The target is the ribonuclease VapC from the Terrabacteria group, possibly one domain of it: MILPDINLLLYAHFSEFAQHGEARRWWQELLGGREPFGMPWSVSIGFLRLTTHPSKLTMPLTLEQAVVVVESWLSHPHVSALQPGSQHLSVLAEVLTAAGRGGNVVPDAHIAALAIEHDAEVHTNDRDFARFPGLRWSNPLQILA

The starting design is a 63-residue minibinder: MKMSKKEKKKRKKEKEKLLKKAMIIYYYIKEIIKKGGGASPKEVFELMFELLDLWQEAQKLAQ

Predicted complex (target, then binder):
Amino acid sequence: MILPDINLLLYAHFSEFAQHGEARRWWQELLGGREPFGMPWSVSIGFLRLTTHPSKLTMPLTLEQAVVVVESWLSHPHVSALQPGSQHLSVLAEVLTAAGRGGNVVPDAHIAALAIEHDAEVHTNDRDFARFPGLRWSNPLQILA
Amino acid sequence: MKMSKKEKKKRKKEKEKLLKKAMIIYYYIKEIIKKGGGASPKEVFELMFELLDLWQEAQKLAQ
């Protein structure tokens, strides 16, 4: 199971990012394949929030536009919306302890904890995910370059 | 801005063309999602990328 980071999804959907071309190819290839996706609700909600925010993108989406993008993801037969399991807080606490600090690390640690719970690999270009020992992650954009 | 009146009118017409094309694609995507199997998932995402490109291009012309 692959768990995509919100940054790669933003890059894939918006041409204002330098990484757009590589991320769009990654997204198309991944959706054209047979790999199961785990789509965290925190990623879908974060996408809705960031893409409709007037100060986060040069050209923000309307609410209707942003919702149809997420709707297109969740309509894919190999995409599952991921939810925290009963062990999520215990896994999250271990991941945060290993990272050494909370604050702005907590959203990444939540993603790491979801991936550990669901035996998923995180796809991200954010090297900060290396701070979570035991997490399977890779940068798919470096592979495609 | 320092754009001429003729340039502003041209941009408005181009924006309207892009938004009309985007609306056709948007409703086609909504129909595909609603029916749950008429087109491949790959085709849905190809159309979504085109739709996003049209929306973003139209927004550039509005600025």

The target's site combines helical residues, including His13, Arg24 to Gly32 and Gln65 to Ser72, with loops around Phe14, Met59 and Pro77. All structures and outcomes here are computed rather than measured in the lab. The starting design, which cannot be reliably placed on the target, serves as the current lead.

## Variant 1: positions 30, 41 and 52

Together, Lys30 to His, Pro41 to Gly and Leu52 to Phe push predicted binding downward. The binder's placement is uncertain before and after, so contacts offer no explanation, and all three are dropped.

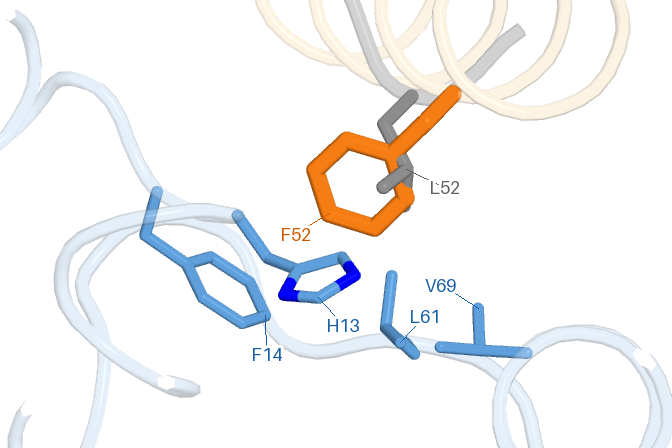
Leu52 to Phe near target His13, Phe14, Leu61 and Val69, with the old side chain gray, the new one orange and target residues blue. In every panel, a dashed line is a polar contact in that particular model; the discussion ignores those that don't recur across predictions.

## Variant 2: position 45

Phe45 to Trp gives no real change in predicted affinity. The larger ring on the binder's second helix leaves the placement unresolved, and Phe45 stays.

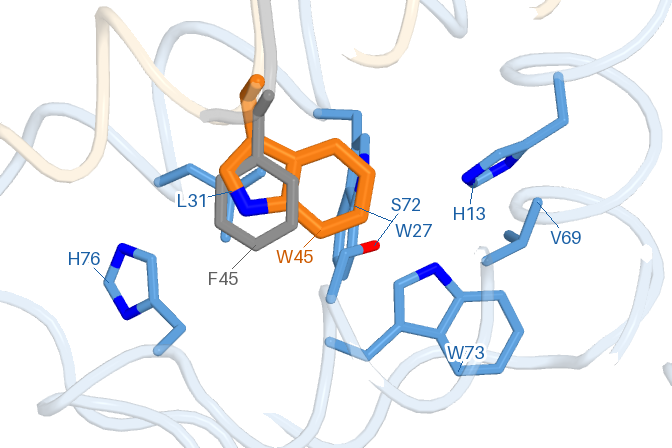
Phe45 to Trp, with target residues including Trp27, Leu31 and Trp73.

## Variant 3: position 51

Following Leu51 to Phe, the modelled complex is far more stable. The binder now has a defined position, with the new ring on its second helix lying against target Gln65. The broader side chain may help seat that helix, though this contact hardly explains so large a gain. This becomes the current lead.

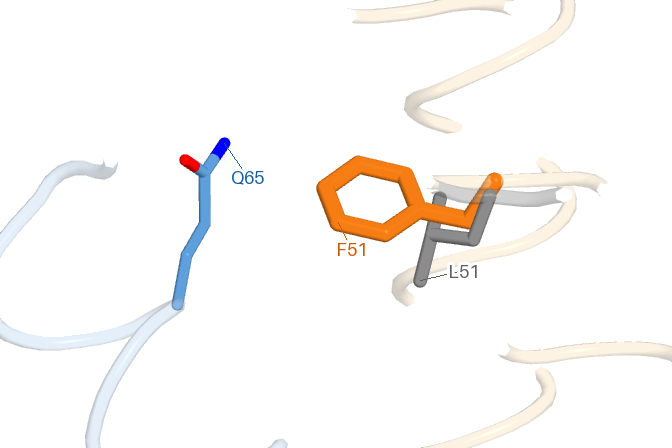
Leu51 to Phe beside target Gln65.

## Variant 4: position 51

With Phe51 to Tyr, the binder is expected to bind far less strongly. The contact with target Gln65 gives way to an uncertain placement of the whole binder. Tyrosine adds only a hydroxyl, which perhaps finds no room or no hydrogen-bond partner. Phe51 stays.

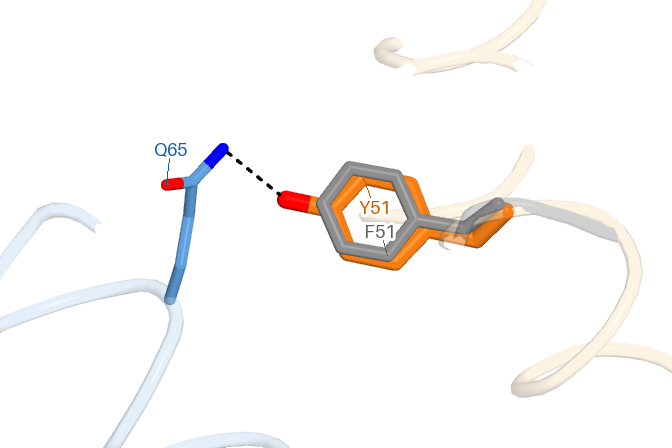
Phe51 to Tyr beside target Gln65.

## Variant 5: position 56

If tested, Gln56 to Asn is predicted to come out ahead of the current lead. Both amides, on the second helix, hydrogen-bond to the backbone of target His13 and Ser15 and rest on Phe14. Asparagine gives up target Met59 and a further hydrogen bond to Ser15, packing against that serine instead.

Binder Phe49 gains target Leu31, while binder Trp55 shifts its hydrogen bond from the backbone of target Pro60 to that of Met59. The shorter amide may let the helix settle better. Asn56 is carried forward.

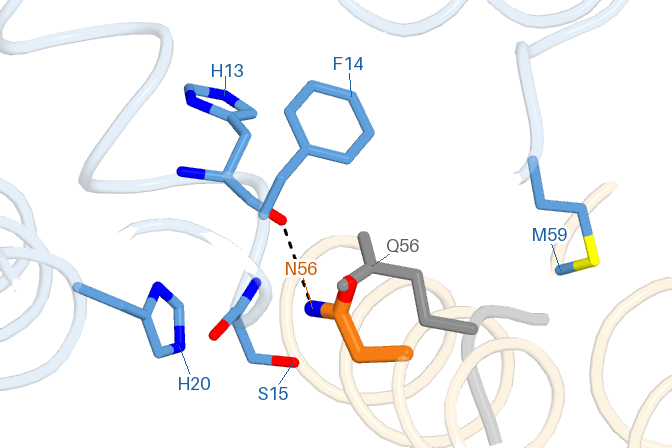
Gln56 to Asn among target His13, Phe14, Ser15, His20 and Met59.

## Variant 6: positions 26, 37 and 52

Consider Tyr26 to Ile, Gly37 to Arg and Leu52 to Phe: predicted affinity is raised. On the first helix, Ile26 keeps target Gln65 and Val68 but loses tyrosine's packing and hydrogen bond with Glu64. Loop position 37 has no lasting contact either way.

Where Leu52 meets only target His13, Phe52 also reaches Phe14, Leu61 and Val69, a greasy patch well suited to a ring. That is a plausible source of the gain, but it is not isolated, and the same mutation was part of the unsuccessful variant 1. All three enter the current lead.

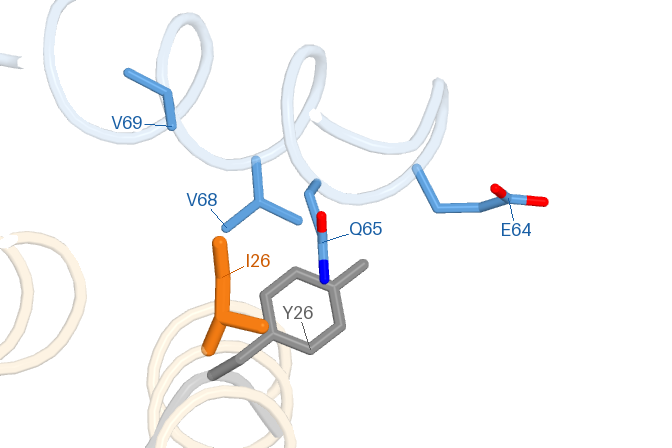
Tyr26 to Ile beside target Glu64, Gln65, Val68 and Val69.

## Variant 7: positions 15, 23 and 30

Lys15 to Arg, Met23 to Gln and Lys30 to Ala leave predicted binding essentially where it was. All lie on the first helix. Position 15 still grazes target Met59, and position 30 still meets Val68. Gln23 turns a glancing contact with target Gln65 into a hydrogen bond, which may merely replace one to water. None is kept.

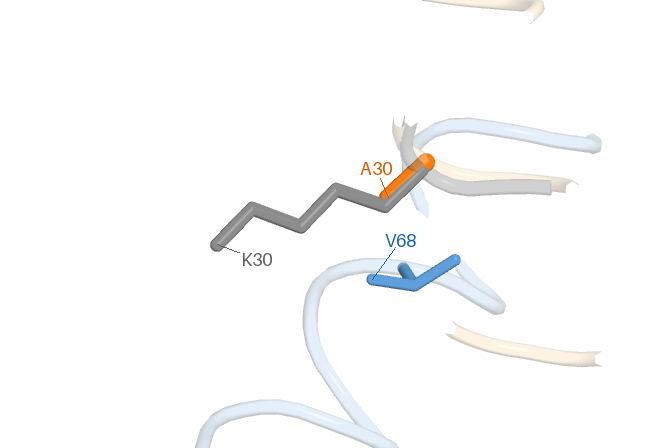
Lys30 to Ala beside target Val68.

## Variant 8: position 29

Ile29 to Leu brings no appreciable change in computed affinity. Leucine keeps the first helix's contact with target Val68 and adds Ser72, while binder Met48 trades target Val68 for His13. Either aliphatic shape seems adequate, and Ile29 stays.

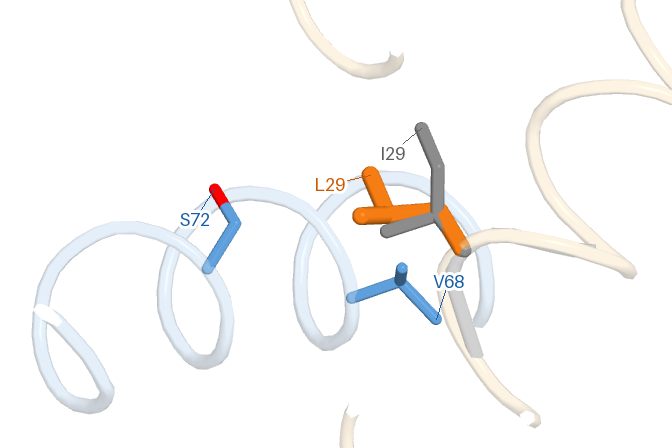
Ile29 to Leu beside target Val68 and Ser72.

## Variant 9: position 52

After Phe52 to Asn, the complex is predicted to be less stable. Asparagine holds on to target His13 but loses Phe14, Leu61 and Val69. A small polar amide is probably a poor cover for this hydrophobic patch, so Phe52 is retained.

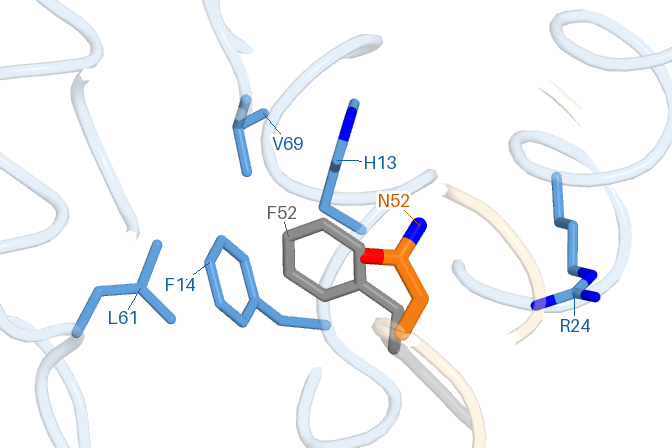
Phe52 to Asn among target His13, Phe14, Arg24, Leu61 and Val69.

## Variant 10: position 35

With Lys35 to Ala, the binder is expected to bind about as strongly. Neither side chain, at the end of the first helix, makes a sustained contact with the target. The current lead stands.

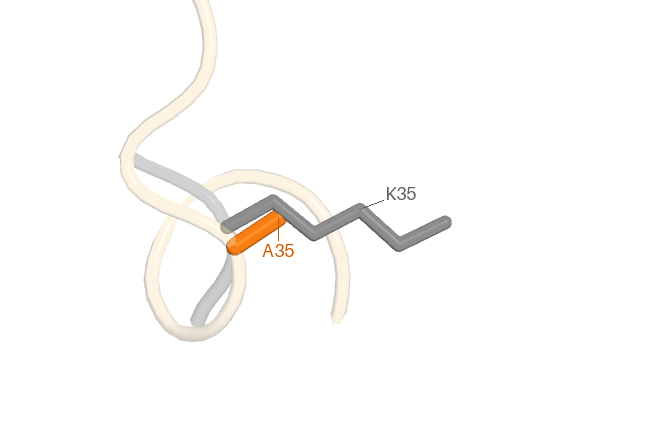
Lys35 to Ala, with no target residue close enough to be drawn.

## Variant 11: position 19

Leu19 to Met is predicted to finish level with the current lead. Both residues lean from the first helix onto target Met59, and their similar size and hydrophobicity probably make them interchangeable. Leu19 stays.

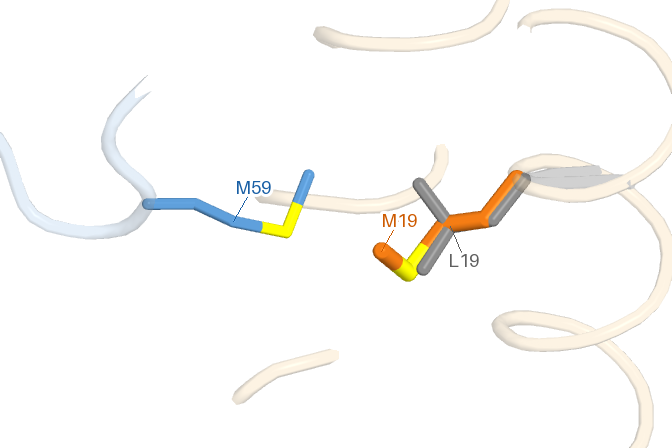
Leu19 to Met beside target Met59.

## Variant 12: position 52

Consider Phe52 to His: modelled affinity is lowered. Histidine keeps target His13 and Phe14 but lets go of Leu61 and Val69, as asparagine does. A smaller, polar ring apparently cannot replace phenylalanine against these aliphatic residues. Phe52 remains.

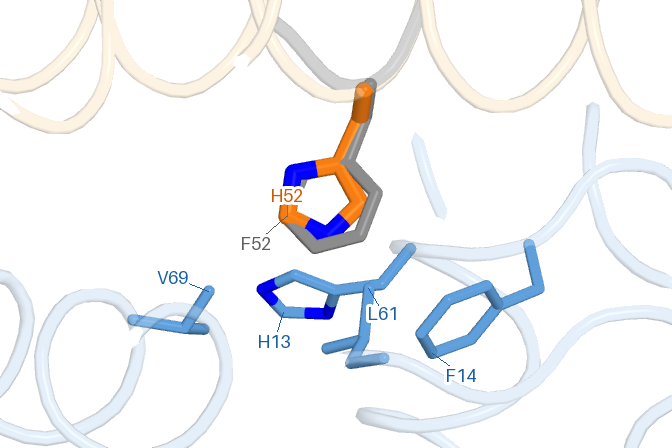
Phe52 to His among target His13, Phe14, Leu61 and Val69.

## Variant 13: positions 49, 51 and 56

Phe49 to Leu, Phe51 to Leu and Asn56 to Gly push predicted binding sharply downward. Leu49 retains target Arg24 and Gln28 but loses Trp27 and Leu31. Position 51, which rests on target Leu61 in the current lead, loses steady contact. Gly56 forfeits the hydrogen bonds to the target backbone and only brushes Ser15.

The loss cannot be apportioned among these second-helix mutations, although variant 3 already favors phenylalanine over leucine at 51. All are dropped.

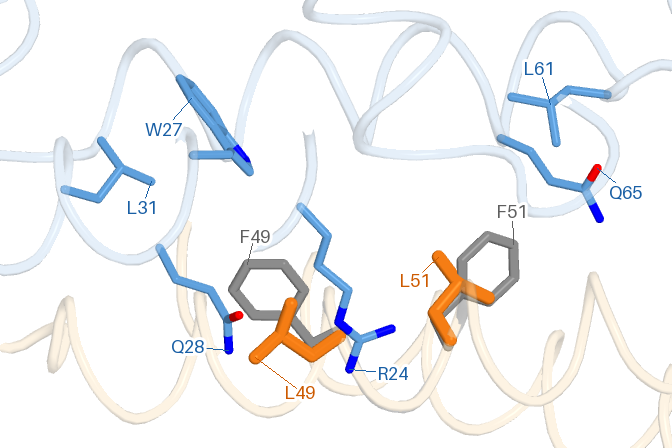
Phe49 to Leu and Phe51 to Leu, with target Arg24, Trp27, Gln28, Leu31, Leu61 and Gln65.

## Variant 14: position 24

Ile24 to Val yields no meaningful change in predicted affinity. Neither version of this first-helix residue engages the target consistently, so the missing carbon seems to matter little. Ile24 stays.

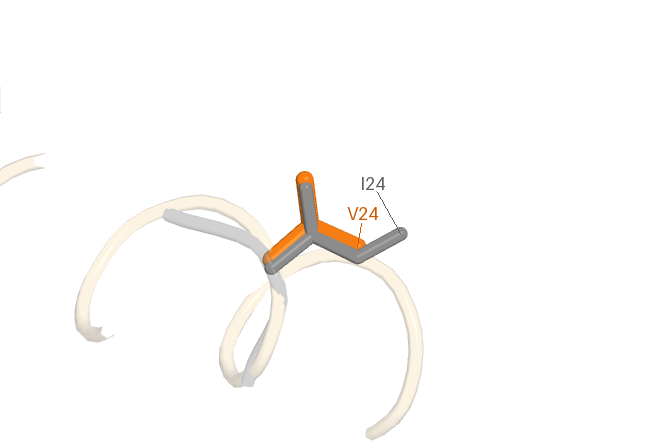
Ile24 to Val, with no target residue near enough to show.

## Variant 15: position 59

Following Gln59 to Ala, the modelled complex is about equally stable. Near the end of the second helix, alanine keeps target Met59 and loses Thr58, suggesting that glutamine's extra reach is dispensable. The mutation is not adopted.

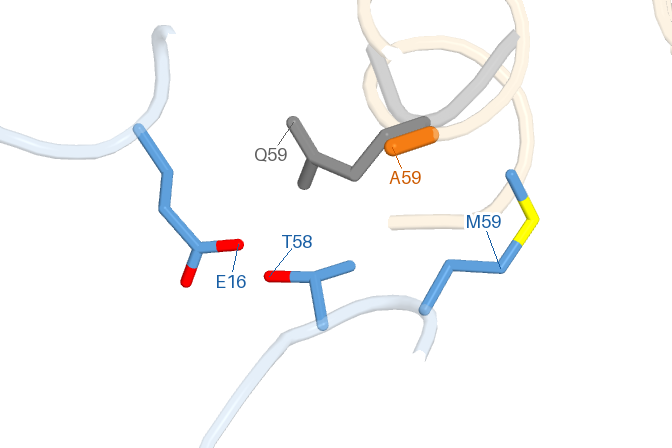
Gln59 to Ala near target Glu16, Thr58 and Met59.

## Variant 16: position 26

With Ile26 to Arg, the binder is expected to bind less strongly. Both side chains lie against target Gln65 and Val68, so the contacts alone do not explain the drop. A flexible, charged residue may suit the valine less well than a compact hydrophobic one. Ile26 stays.

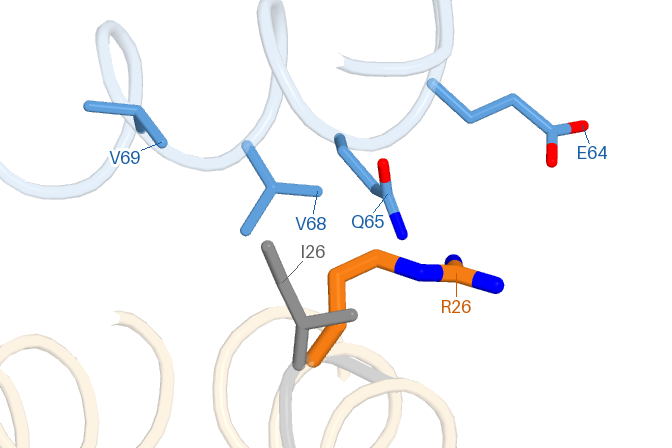
Ile26 to Arg beside target Glu64, Gln65, Val68 and Val69.

## Variant 17: positions 45, 48 and 59

Phe45 to Arg, Met48 to Gly and Gln59 to Ala are predicted to come out level with the current lead. Arg45 still covers target Leu31 and Gly32, Gly48 gives up Val68 and Val69, and Ala59 keeps only Met59. The backbone of binder Pro41 gains a hydrogen bond to target His76, and binder Val44 meets target Ser72, possibly offsetting the lost packing. None is carried forward.

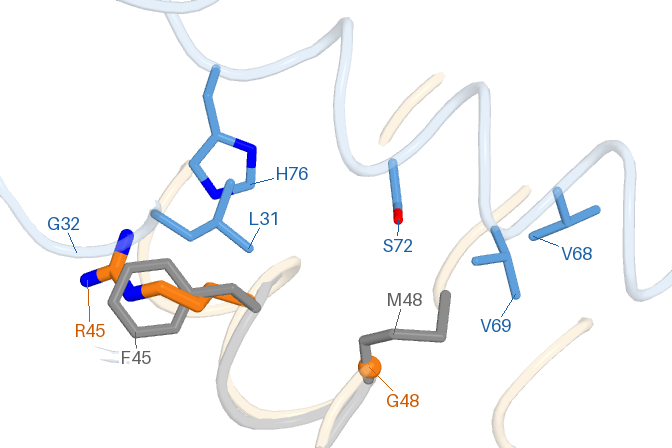
Phe45 to Arg and Met48 to Gly, with target Leu31, Gly32, Val68, Val69, Ser72 and His76.

## Variant 18: position 30

Consider Lys30 to Ala alone: predicted affinity is neither raised nor lowered. Alanine still reaches target Val68, so lysine's length and charge appear to add little. The current lead is unchanged.

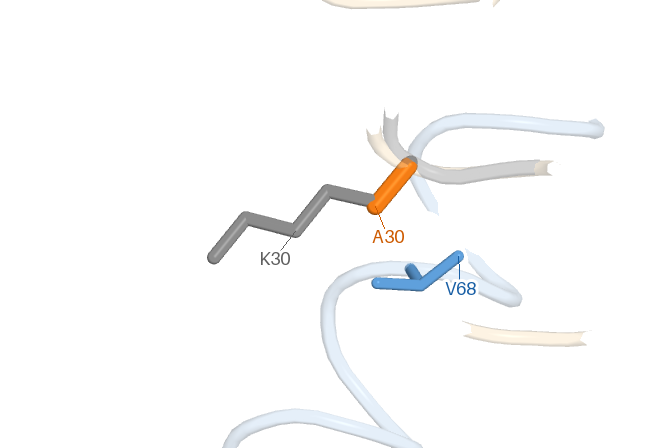
Lys30 to Ala next to target Val68.

## Variant 19: positions 15, 30 and 48

Lys15 to Val, Lys30 to Leu and Met48 to Lys drive predicted binding steeply downward. Val15 loses a marginal contact with target Met59, and Leu30 stays on Val68. Lys48 leaves target Val68 and Val69 to pack on Ser72 and Trp73, hydrogen-bonding to the serine.

Since variant 17 tolerates glycine at 48, a charge in largely nonpolar surroundings is a likelier cause than lost packing, though the mutation is not isolated. All three are dropped.

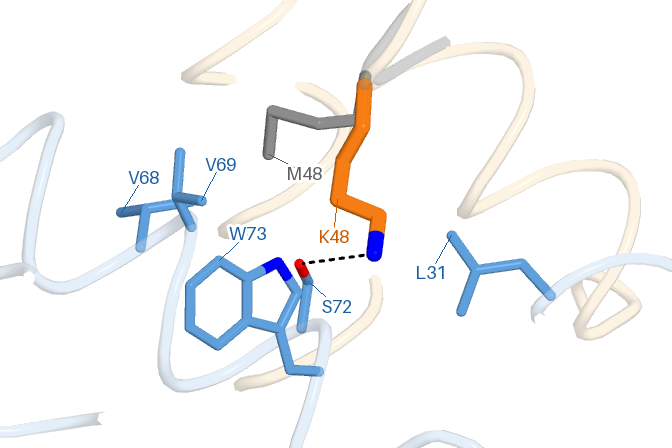
Met48 to Lys among target Leu31, Val68, Val69, Ser72 and Trp73.

## The resulting design

The best design is variant 6, which carries Tyr26 to Ile, Gly37 to Arg, Leu51 to Phe, Leu52 to Phe and Gln56 to Asn. Its interface is modelled with confidence, and its predicted binding is far better than at the start.

Its sequence is: MKMSKKEKKKRKKEKEKLLKKAMIIIYYIKEIIKKGRGASPKEVFELMFEFFDLWNEAQKLAQ

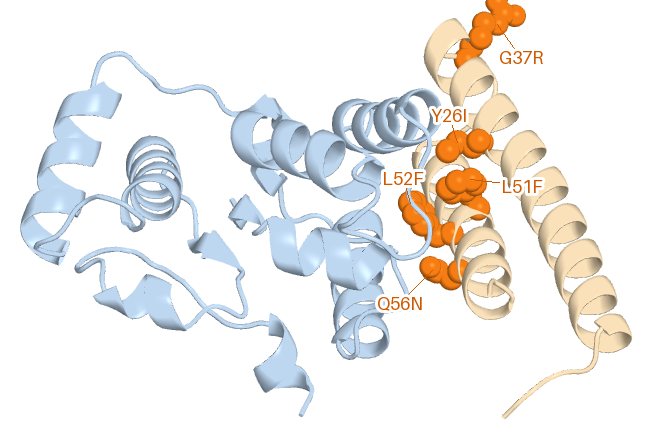
The whole final complex, with the target pale blue, the binder pale orange and side chains that differ from the start as orange spheres.

## What the target wants

The predictions favor an aromatic face on the binder's second helix. The best support is for Phe51, near target Leu61 and Gln65, and Phe52, across target His13, Phe14, Leu61 and Val69. At 56 they favor a short amide that hydrogen-bonds to the backbone of target His13 and Ser15.

Binder Phe49 covers target Trp27 and Leu31, Trp55 hydrogen-bonds to the backbone of target Met59, and Asp53 forms a salt bridge with target Arg24. These look worth preserving, though none is tested alone. On the first helix, aliphatic residues at 26 and 29 suit target Val68, while positions 19, 24, 30 and 35 accept the single mutations tried, as does 59 on the second.

The predictions argue against leucine or tyrosine at 51, small polar residues at 52, arginine at 26 and, less certainly, lysine at 48.